Antibody Fv replacements against a bacterial YolD-like family protein

Target: MSDAIKGVRAKIRWKPTSAMHHLQKRKSRGHLPPDATLEDYEKIILKVLSDKSAQVYRYWYNRVPYVTVIAVVQNKQWLVMFNYDGIMESCFVLERPQQYLAKPGFEWIGFLREVDNEL

Starting Fv: VH: QVQLVQSGAEVKKPGASVKVSCRASGYTFRRSFISWVRQAPGQGLEWMGWIRISDGDTDYSQKLQGRVTMTTDTSTNTVYMELRTLQSDDTAVYYCARYSLVITSSGSYIWKWVWGQGTTVTVSS VL: DVVMTQSPLSLPVTLGQPASISCRSSQSLLFPPPNSTLNWFQQGPGQSPRRLIYKASIRDSGVPDRFSGSGSGTDFTLKISRVEAEDVGVYYCMQRSQYPLTFGGGTKVEIK

Predicted structure:
Amino acid sequence: MSDAIKGVRAKIRWKPTSAMHHLQKRKSRGHLPPDATLEDYEKIILKVLSDKSAQVYRYWYNRVPYVTVIAVVQNKQWLVMFNYDGIMESCFVLERPQQYLAKPGFEWIGFLREVDNEL
Amino acid sequence: QVQLVQSGAEVKKPGASVKVSCRASGYTFRRSFISWVRQAPGQGLEWMGWIRISDGDTDYSQKLQGRVTMTTDTSTNTVYMELRTLQSDDTAVYYCARYSLVITSSGSYIWKWVWGQGTTVTVSS
Amino acid sequence: DVVMTQSPLSLPVTLGQPASISCRSSQSLLFPPPNSTLNWFQQGPGQSPRRLIYKASIRDSGVPDRFSGSGSGTDFTLKISRVEAEDVGVYYCMQRSQYPLTFGGGTKVEIK
């Protein structure tokens, strides 16, 4: 878990075409301004992954584990999800965290400062 | 498996300092927190602060801010808690407690708490 | 800081009878969602504390099933269905919702 977090923090890696698809979705939902760049979007990811009080979950989907990190950035609660190889899966605003994180597959692990053993 | 062994009892005068050691035996010292918790005679537990072993990051209770310092020595797997400007109401048993994330053989994440035996610090004139 | 308040402070109990301990937090412990981030610790006479319950209701490994935790948000309860002699000691709630981590004042369980 910690190695994947460090990996994404060092270099954000996306699946082919995924980054631009997610960026456009954030703009269309008003989570990012219409003129937001990929760089702006990736700065949010890095802010979440550097927040000592960020929440860390493991999420199981189709027997595949994902690391999920959640923090407030600019008054919005952002979720960052990536696999254990450090490849981005998703990054979006949680509007109803209690309902979303109650779904099967989410397991609370700890705060980022507790899980991340080197910063 | 993991044990925390603390230094022996101390008797101090008001205004002095005390430095209590907590040595970890076993694995994964770097991947844990050490919390310090004290218990005055006949009273409850009071959390003093914690230190992340990997980088020495600390957080102290507001009551003790400015009087407490926690440090690590990774070469000896030891954490130190120093309390300065001692007063009689600092008389207590001081515990270190390791709080660490463990992965079971089944792949589950579990937080483990391991407590030291306690160190009695007596502050008397 | 999150203030944790326990009641009663002292709980004399007859062997084999149930015991109930209350804990209230000054803020909701439904953070991190969806969990209640409340722990229960037990400290026997002359012993170091040990954890009994985490996430309000989950028993730690090796904890007898006569111990149960319940509650959510700000109000929590630890129950011992049938008190045994080894259950004598002081019980503490502790919140893990935010730093600094804080304990309740404790409840002393004793045999009357």

The site spans target strands bearing Gln55, Tyr57, Arg58 and Trp108 to Phe111, helical residues including Gln98, Arg113 and Glu114, and the tail from Asp116 to Leu119. Heavy CDR-H3 and light CDR-L1 lie against the strands, while heavy CDR-H2 reaches the tail. Numbering is sequential along each chain. All structures and binding outcomes here are computed, not measured. Each candidate derives from the template, the best design so far.

1. The heavy Ser54Gly + Asp55Glu + Asp57Glu variant is dropped, with weaker predicted binding. Glu57 preserves the salt bridge to target Lys52 and Glu55 only brushes target Asn117. Glycine lacks the hydroxyl of Ser54, and the hydrogen bond to the Asn117 backbone disappears, a plausible cost.

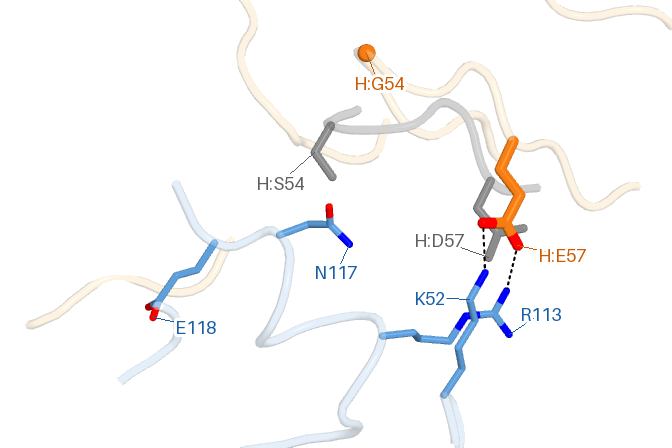
Heavy Asp57Glu and Ser54Gly near target Lys52 and Asn117, with old side chains gray, new ones orange and target residues blue. These views use one predicted model apiece and draw its polar contacts as dashes; the text follows the consensus of the predictions, so the two can differ.

2. Predicted affinity following heavy Arg52Gln + heavy Trp111Leu + light Arg96Met is far lower. No reliable pose emerges. In the template, Arg52 bonds to the backbone of target Arg113 and Asp116, Trp111 to that of Ile109, and Arg96 pairs with Glu114. Removing these anchors together probably explains the collapse.

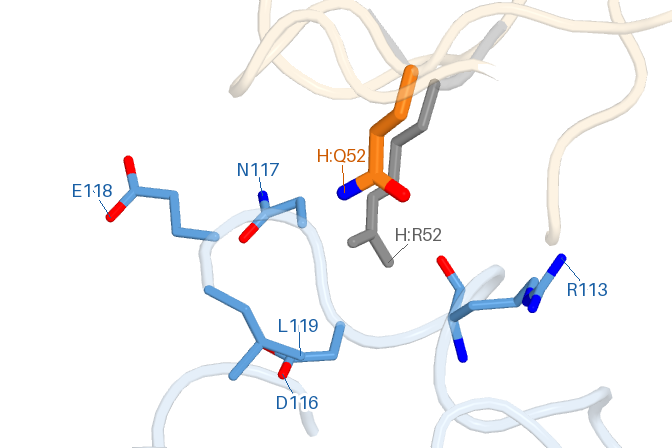
Heavy Arg52Gln, laid onto the template's pose, near target Arg113 and Asp116.

3. Judged against the template, heavy Arg30Asn + Asp55Glu + Gly107Leu weakens predicted binding. Leu107 keeps glycine's backbone bond to target Arg58, and the other two positions remain peripheral. Heavy Asp57 loses its bridge to target Lys52, but the contacts offer no firm explanation.

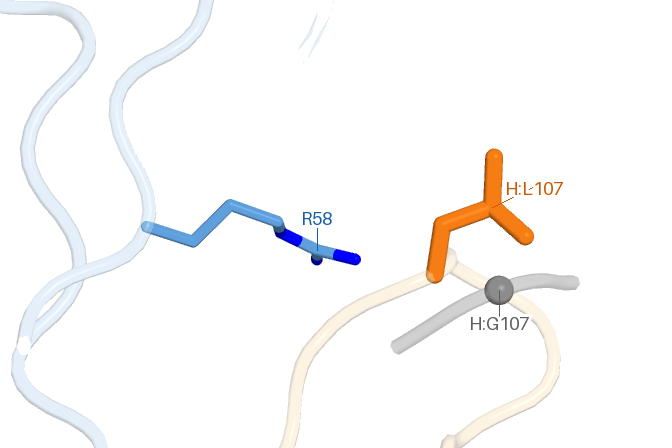
Heavy Gly107Leu beside target Arg58.

4. The heavy Ser54Lys + heavy Trp111Leu + light Lys55Ile variant is predicted to bind far worse. Lys54 brings positive charge near target Lys6. Leu111, lacking the indole NH and broad ring, loses both the bond to target Ile109 and the packing on Glu114. Light Lys55 only grazed target Trp108, so the heavy replacements are likelier causes.

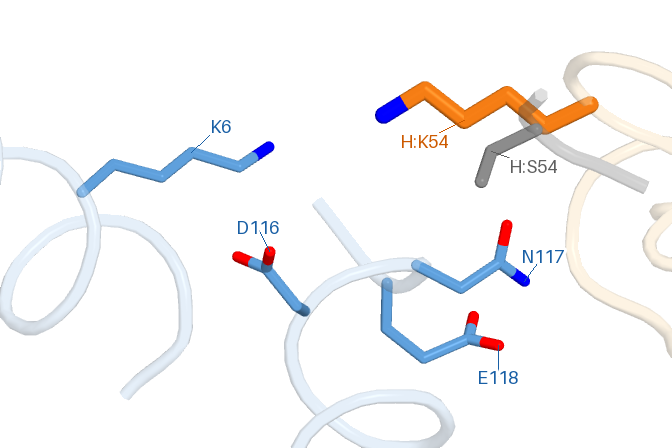
Heavy Ser54Lys near target Lys6 and Asn117.

5. Modelled affinity after heavy Arg30Asp + Leu101Phe + Tyr109Thr falls sharply, and the pose becomes uncertain. In the template, Leu101 and Tyr109 both rest on target Ile109, and the tyrosine also reaches Met1, Arg58 and Tyr84. Threonine is probably too short to span that surface.

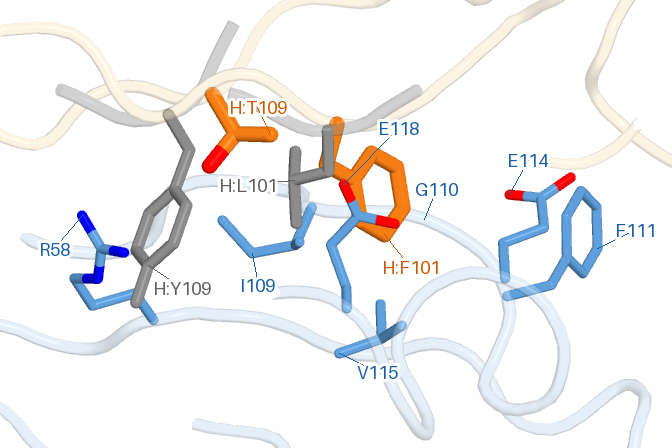
Heavy Tyr109Thr and Leu101Phe with target Arg58, Ile109 and Glu114.

6. Against the template, heavy Arg31Ile + Gly107Thr greatly diminishes predicted binding. No dependable pose remains, although Arg31 only skimmed target Asn117 and Gly107 bonded to Arg58 through its backbone. Branched threonine might strain CDR-H3, but the contacts cannot settle this.

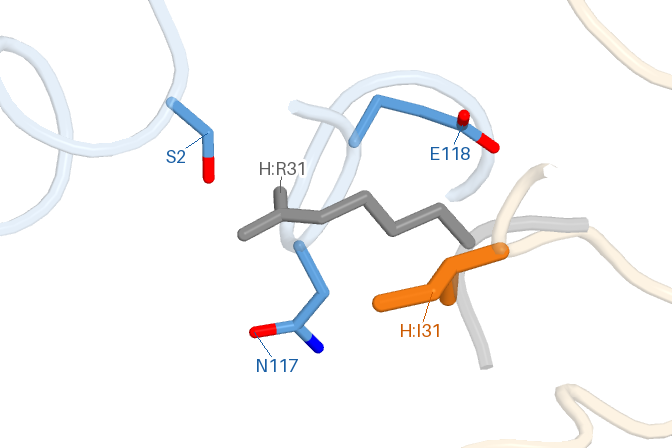
Heavy Arg31Ile near target Asn117 and Glu118.

7. The heavy Ser54Arg + heavy Trp111Asn + light Pro32Gln variant is set aside as a weaker predicted binder. Arg54 still bonds to target Asn117, but Asn111 makes no lasting contact. Gln32 leans on target Tyr57, abandoning Gln55, Trp108 and Phe111, where the compact proline ring seems a better fit.

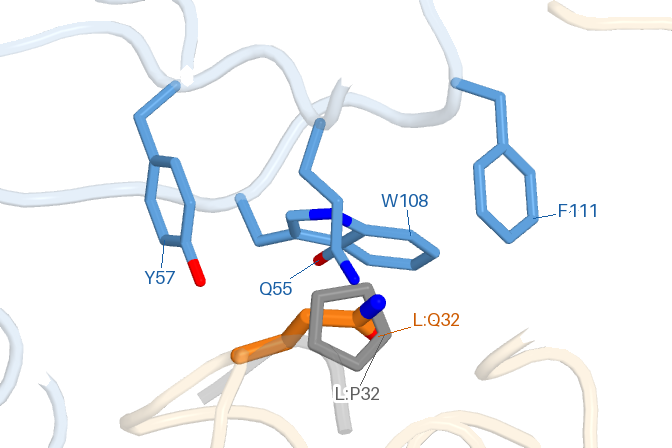
Light Pro32Gln among target Gln55, Tyr57, Trp108 and Phe111.

8. Predicted affinity following heavy Arg52Gln + heavy Ser54Arg + light Pro34Tyr is lower. The shorter, neutral Gln52 loses arginine's bonds to the target backbone, Arg54 approaches the like charge of target Lys6, and Tyr34 gives up proline's contact with target Ala102. Any of these could contribute.

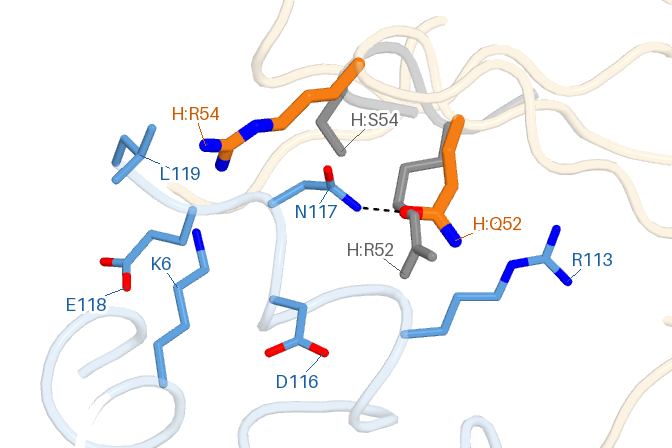
Heavy Arg52Gln and Ser54Arg near target Lys6, Arg113 and Asp116.

9. Relative to the template, heavy Ser32Gln + Phe33Thr reduces predicted binding. Both new residues hydrogen-bond to target Asn117, but phenylalanine's packing on Arg113 and Glu114 is gone. The polar contacts apparently do not repay that loss.

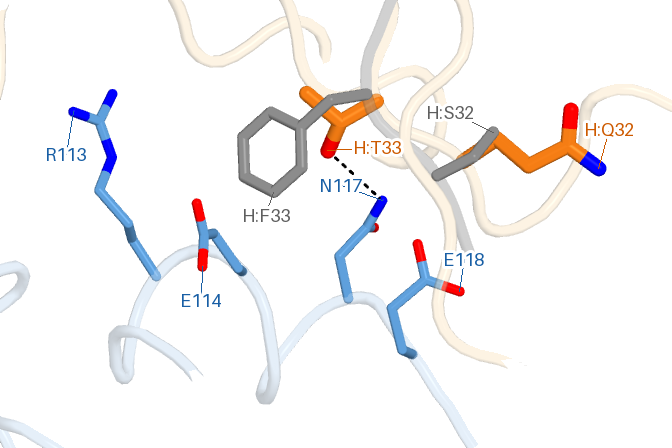
Heavy Phe33Thr and Ser32Gln near target Arg113, Glu114 and Asn117.

10. The heavy Phe33Ala + light Pro34Phe variant is dropped, with poorer modelled binding. Ala33 touches target Asn117 instead of Arg113 and Glu114, presumably lacking the reach. Light Phe34, like tyrosine before it, loses target Ala102.

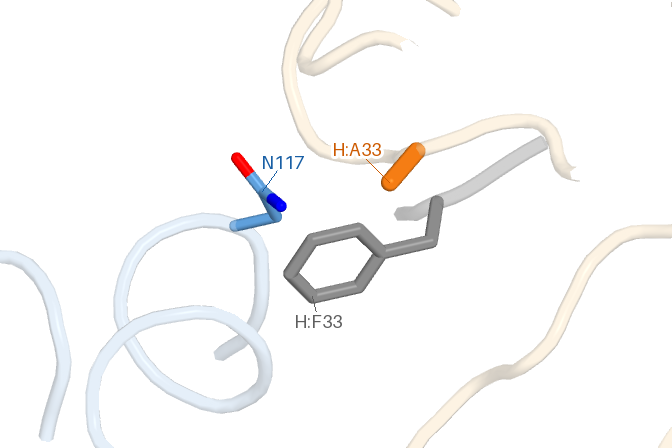
Heavy Phe33Ala near target Asn117, with the old binder laid onto the new pose.

11. Predicted affinity following heavy Arg30Thr + Phe33Leu + Ser100Lys is higher, making this the template. Unlike threonine or alanine, Leu33 retains packing on target Glu114. Lys100 brings a complementary charge just within reach of target Glu118, where serine made no contact, and Thr30 surrenders only glancing contacts. Their individual contributions are unresolved.

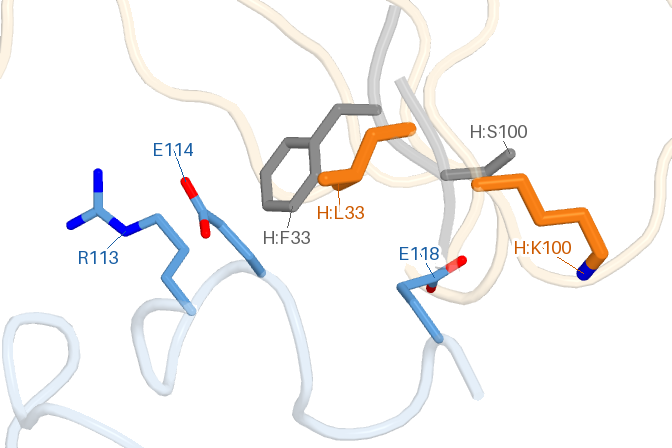
Heavy Phe33Leu and Ser100Lys near target Glu114 and Glu118.

12. Judged against this template, heavy Asp55Asn + light Asn35His improves predicted binding and is carried forward. Asn55 now brushes target Asn117, while His35, like its predecessor, grazes Trp108. Removing a negative charge near the acidic tail may help. Heavy Tyr109 gains packing on target Glu107, and the Asp57 bridge to target Lys52 is lost, so it appears dispensable.

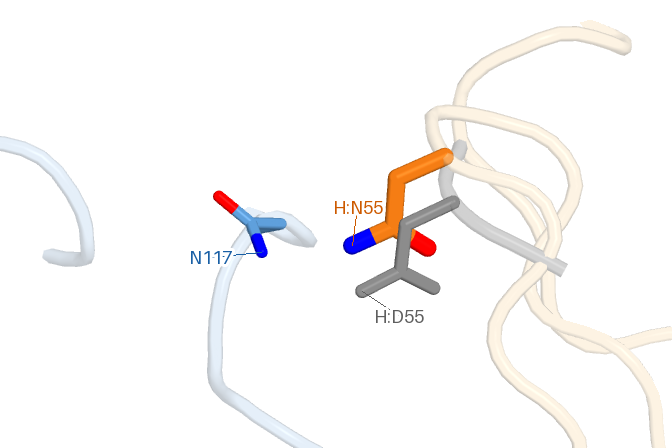
Heavy Asp55Asn beside target Asn117.

13. The light Pro34Ile + Ser97Gln + Tyr99Arg variant is predicted to bind much worse. Tyr99 lay against target Arg113 and Glu114 and hydrogen-bonded to the latter; arginine holds neither, perhaps repelled by Arg113. Ile34 loses most of proline's packing on target Leu101 and Ala102, while position 97 stays marginal.

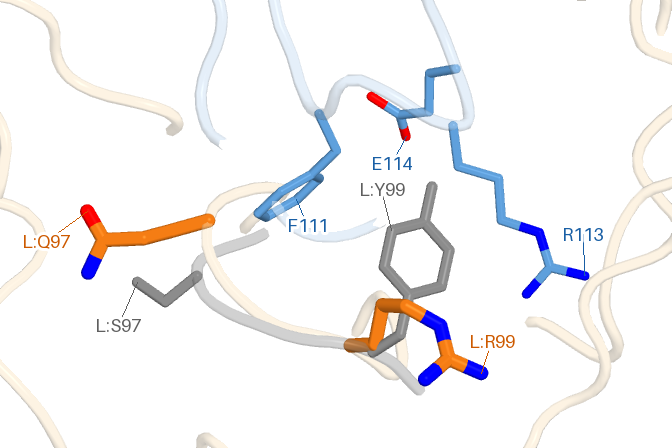
Light Tyr99Arg and Ser97Gln near target Phe111, Arg113 and Glu114.

14. Computed affinity after heavy Tyr109Asp + light Pro34Ser is far lower. Asp109 pairs with target Arg58 but forfeits tyrosine's packing across Met1, Glu107, Ile109 and Leu119 and its bond to Tyr84. Ser34 leaves the target helix, and the pose shifts. One salt bridge seems a poor exchange for so much surface.

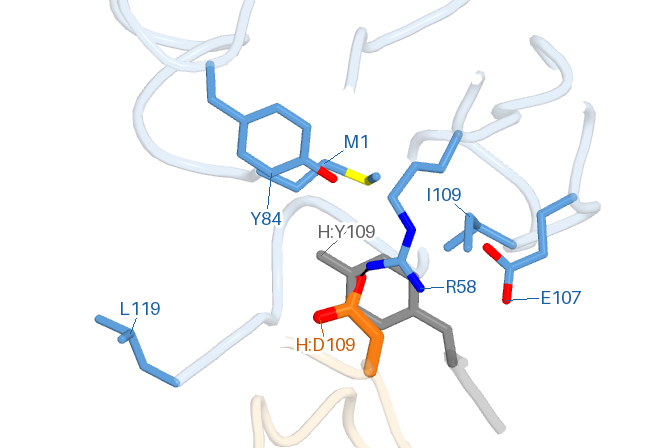
Heavy Tyr109Asp with target Arg58, Tyr84 and Ile109.

15. Compared with the template, heavy Ser32His + Leu33Phe lowers predicted binding. The restored phenylalanine keeps target Glu114, but Glu118 loses its packing with heavy Leu33, its backbone bond with Ser32 and its salt bridge with Arg52. The bulkier pair may displace the tail.

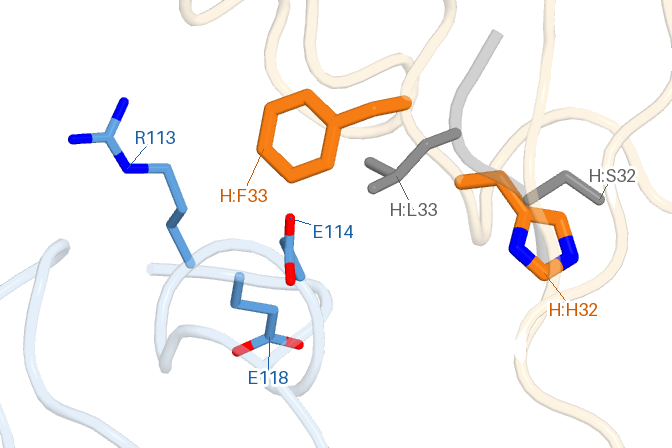
Heavy Leu33Phe and Ser32His near target Glu114 and Glu118.

16. The heavy Arg31Asn + light Leu30Asn variant is a keeper, with stronger predicted binding. Asn31, like arginine, only skims the tail, and light Asn30 preserves the backbone bond to target Gln98. The benefit may be indirect: target Glu118 trades its bond with heavy Ser32 for a salt bridge to heavy Lys100 and a backbone bond with heavy Leu101.

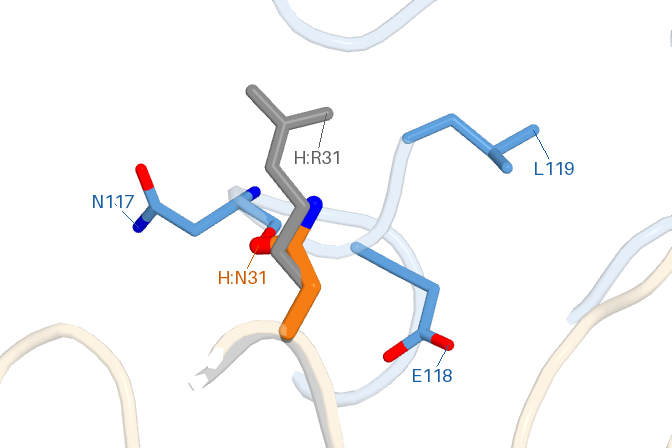
Heavy Arg31Asn near target Asn117, Glu118 and Leu119.

Candidate 16 is the best overall, with a confidently modelled interface and predicted binding far above the start. It carries heavy Arg30Thr + Arg31Asn + Phe33Leu + Asp55Asn + Ser100Lys and light Leu30Asn + Asn35His.

Final Fv: VH: QVQLVQSGAEVKKPGASVKVSCRASGYTFTNSLISWVRQAPGQGLEWMGWIRISNGDTDYSQKLQGRVTMTTDTSTNTVYMELRTLQSDDTAVYYCARYKLVITSSGSYIWKWVWGQGTTVTVSS VL: DVVMTQSPLSLPVTLGQPASISCRSSQSLNFPPPHSTLNWFQQGPGQSPRRLIYKASIRDSGVPDRFSGSGSGTDFTLKISRVEAEDVGVYYCMQRSQYPLTFGGGTKVEIK

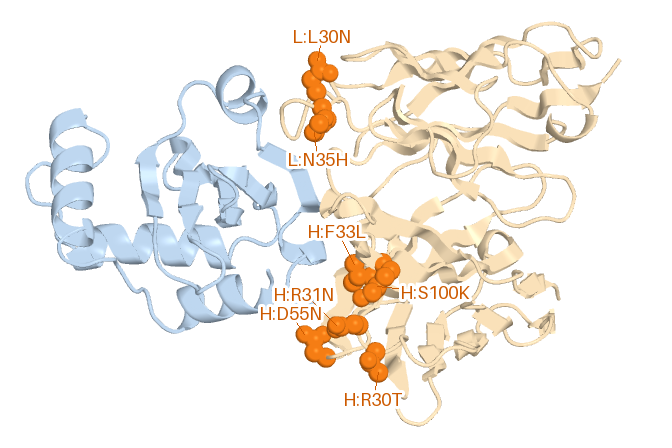
The final complex, target pale blue and binder pale orange, with side chains that differ from the start as orange spheres.

Although no replacement is tested alone, the predictions favor large aromatics at heavy Tyr109 and Trp111, beside target Ile109, and at light Tyr99, against target Arg113 and Glu114. They favor compact prolines at light 32 and 34, fitting the target's strands and helix, and a medium hydrophobic residue at heavy 33. The target's acids are best met by positive side chains: light Arg96 for Glu114, and heavy Arg52 and Lys100 for Glu118, with neutral polar residues at heavy 30, 31 and 55.

The predictions argue against shrinking the aromatic anchors, trading broad packing for a single polar bond, enlarging heavy Ser32 or Gly107, and placing positive charge at heavy 54, near target Lys6.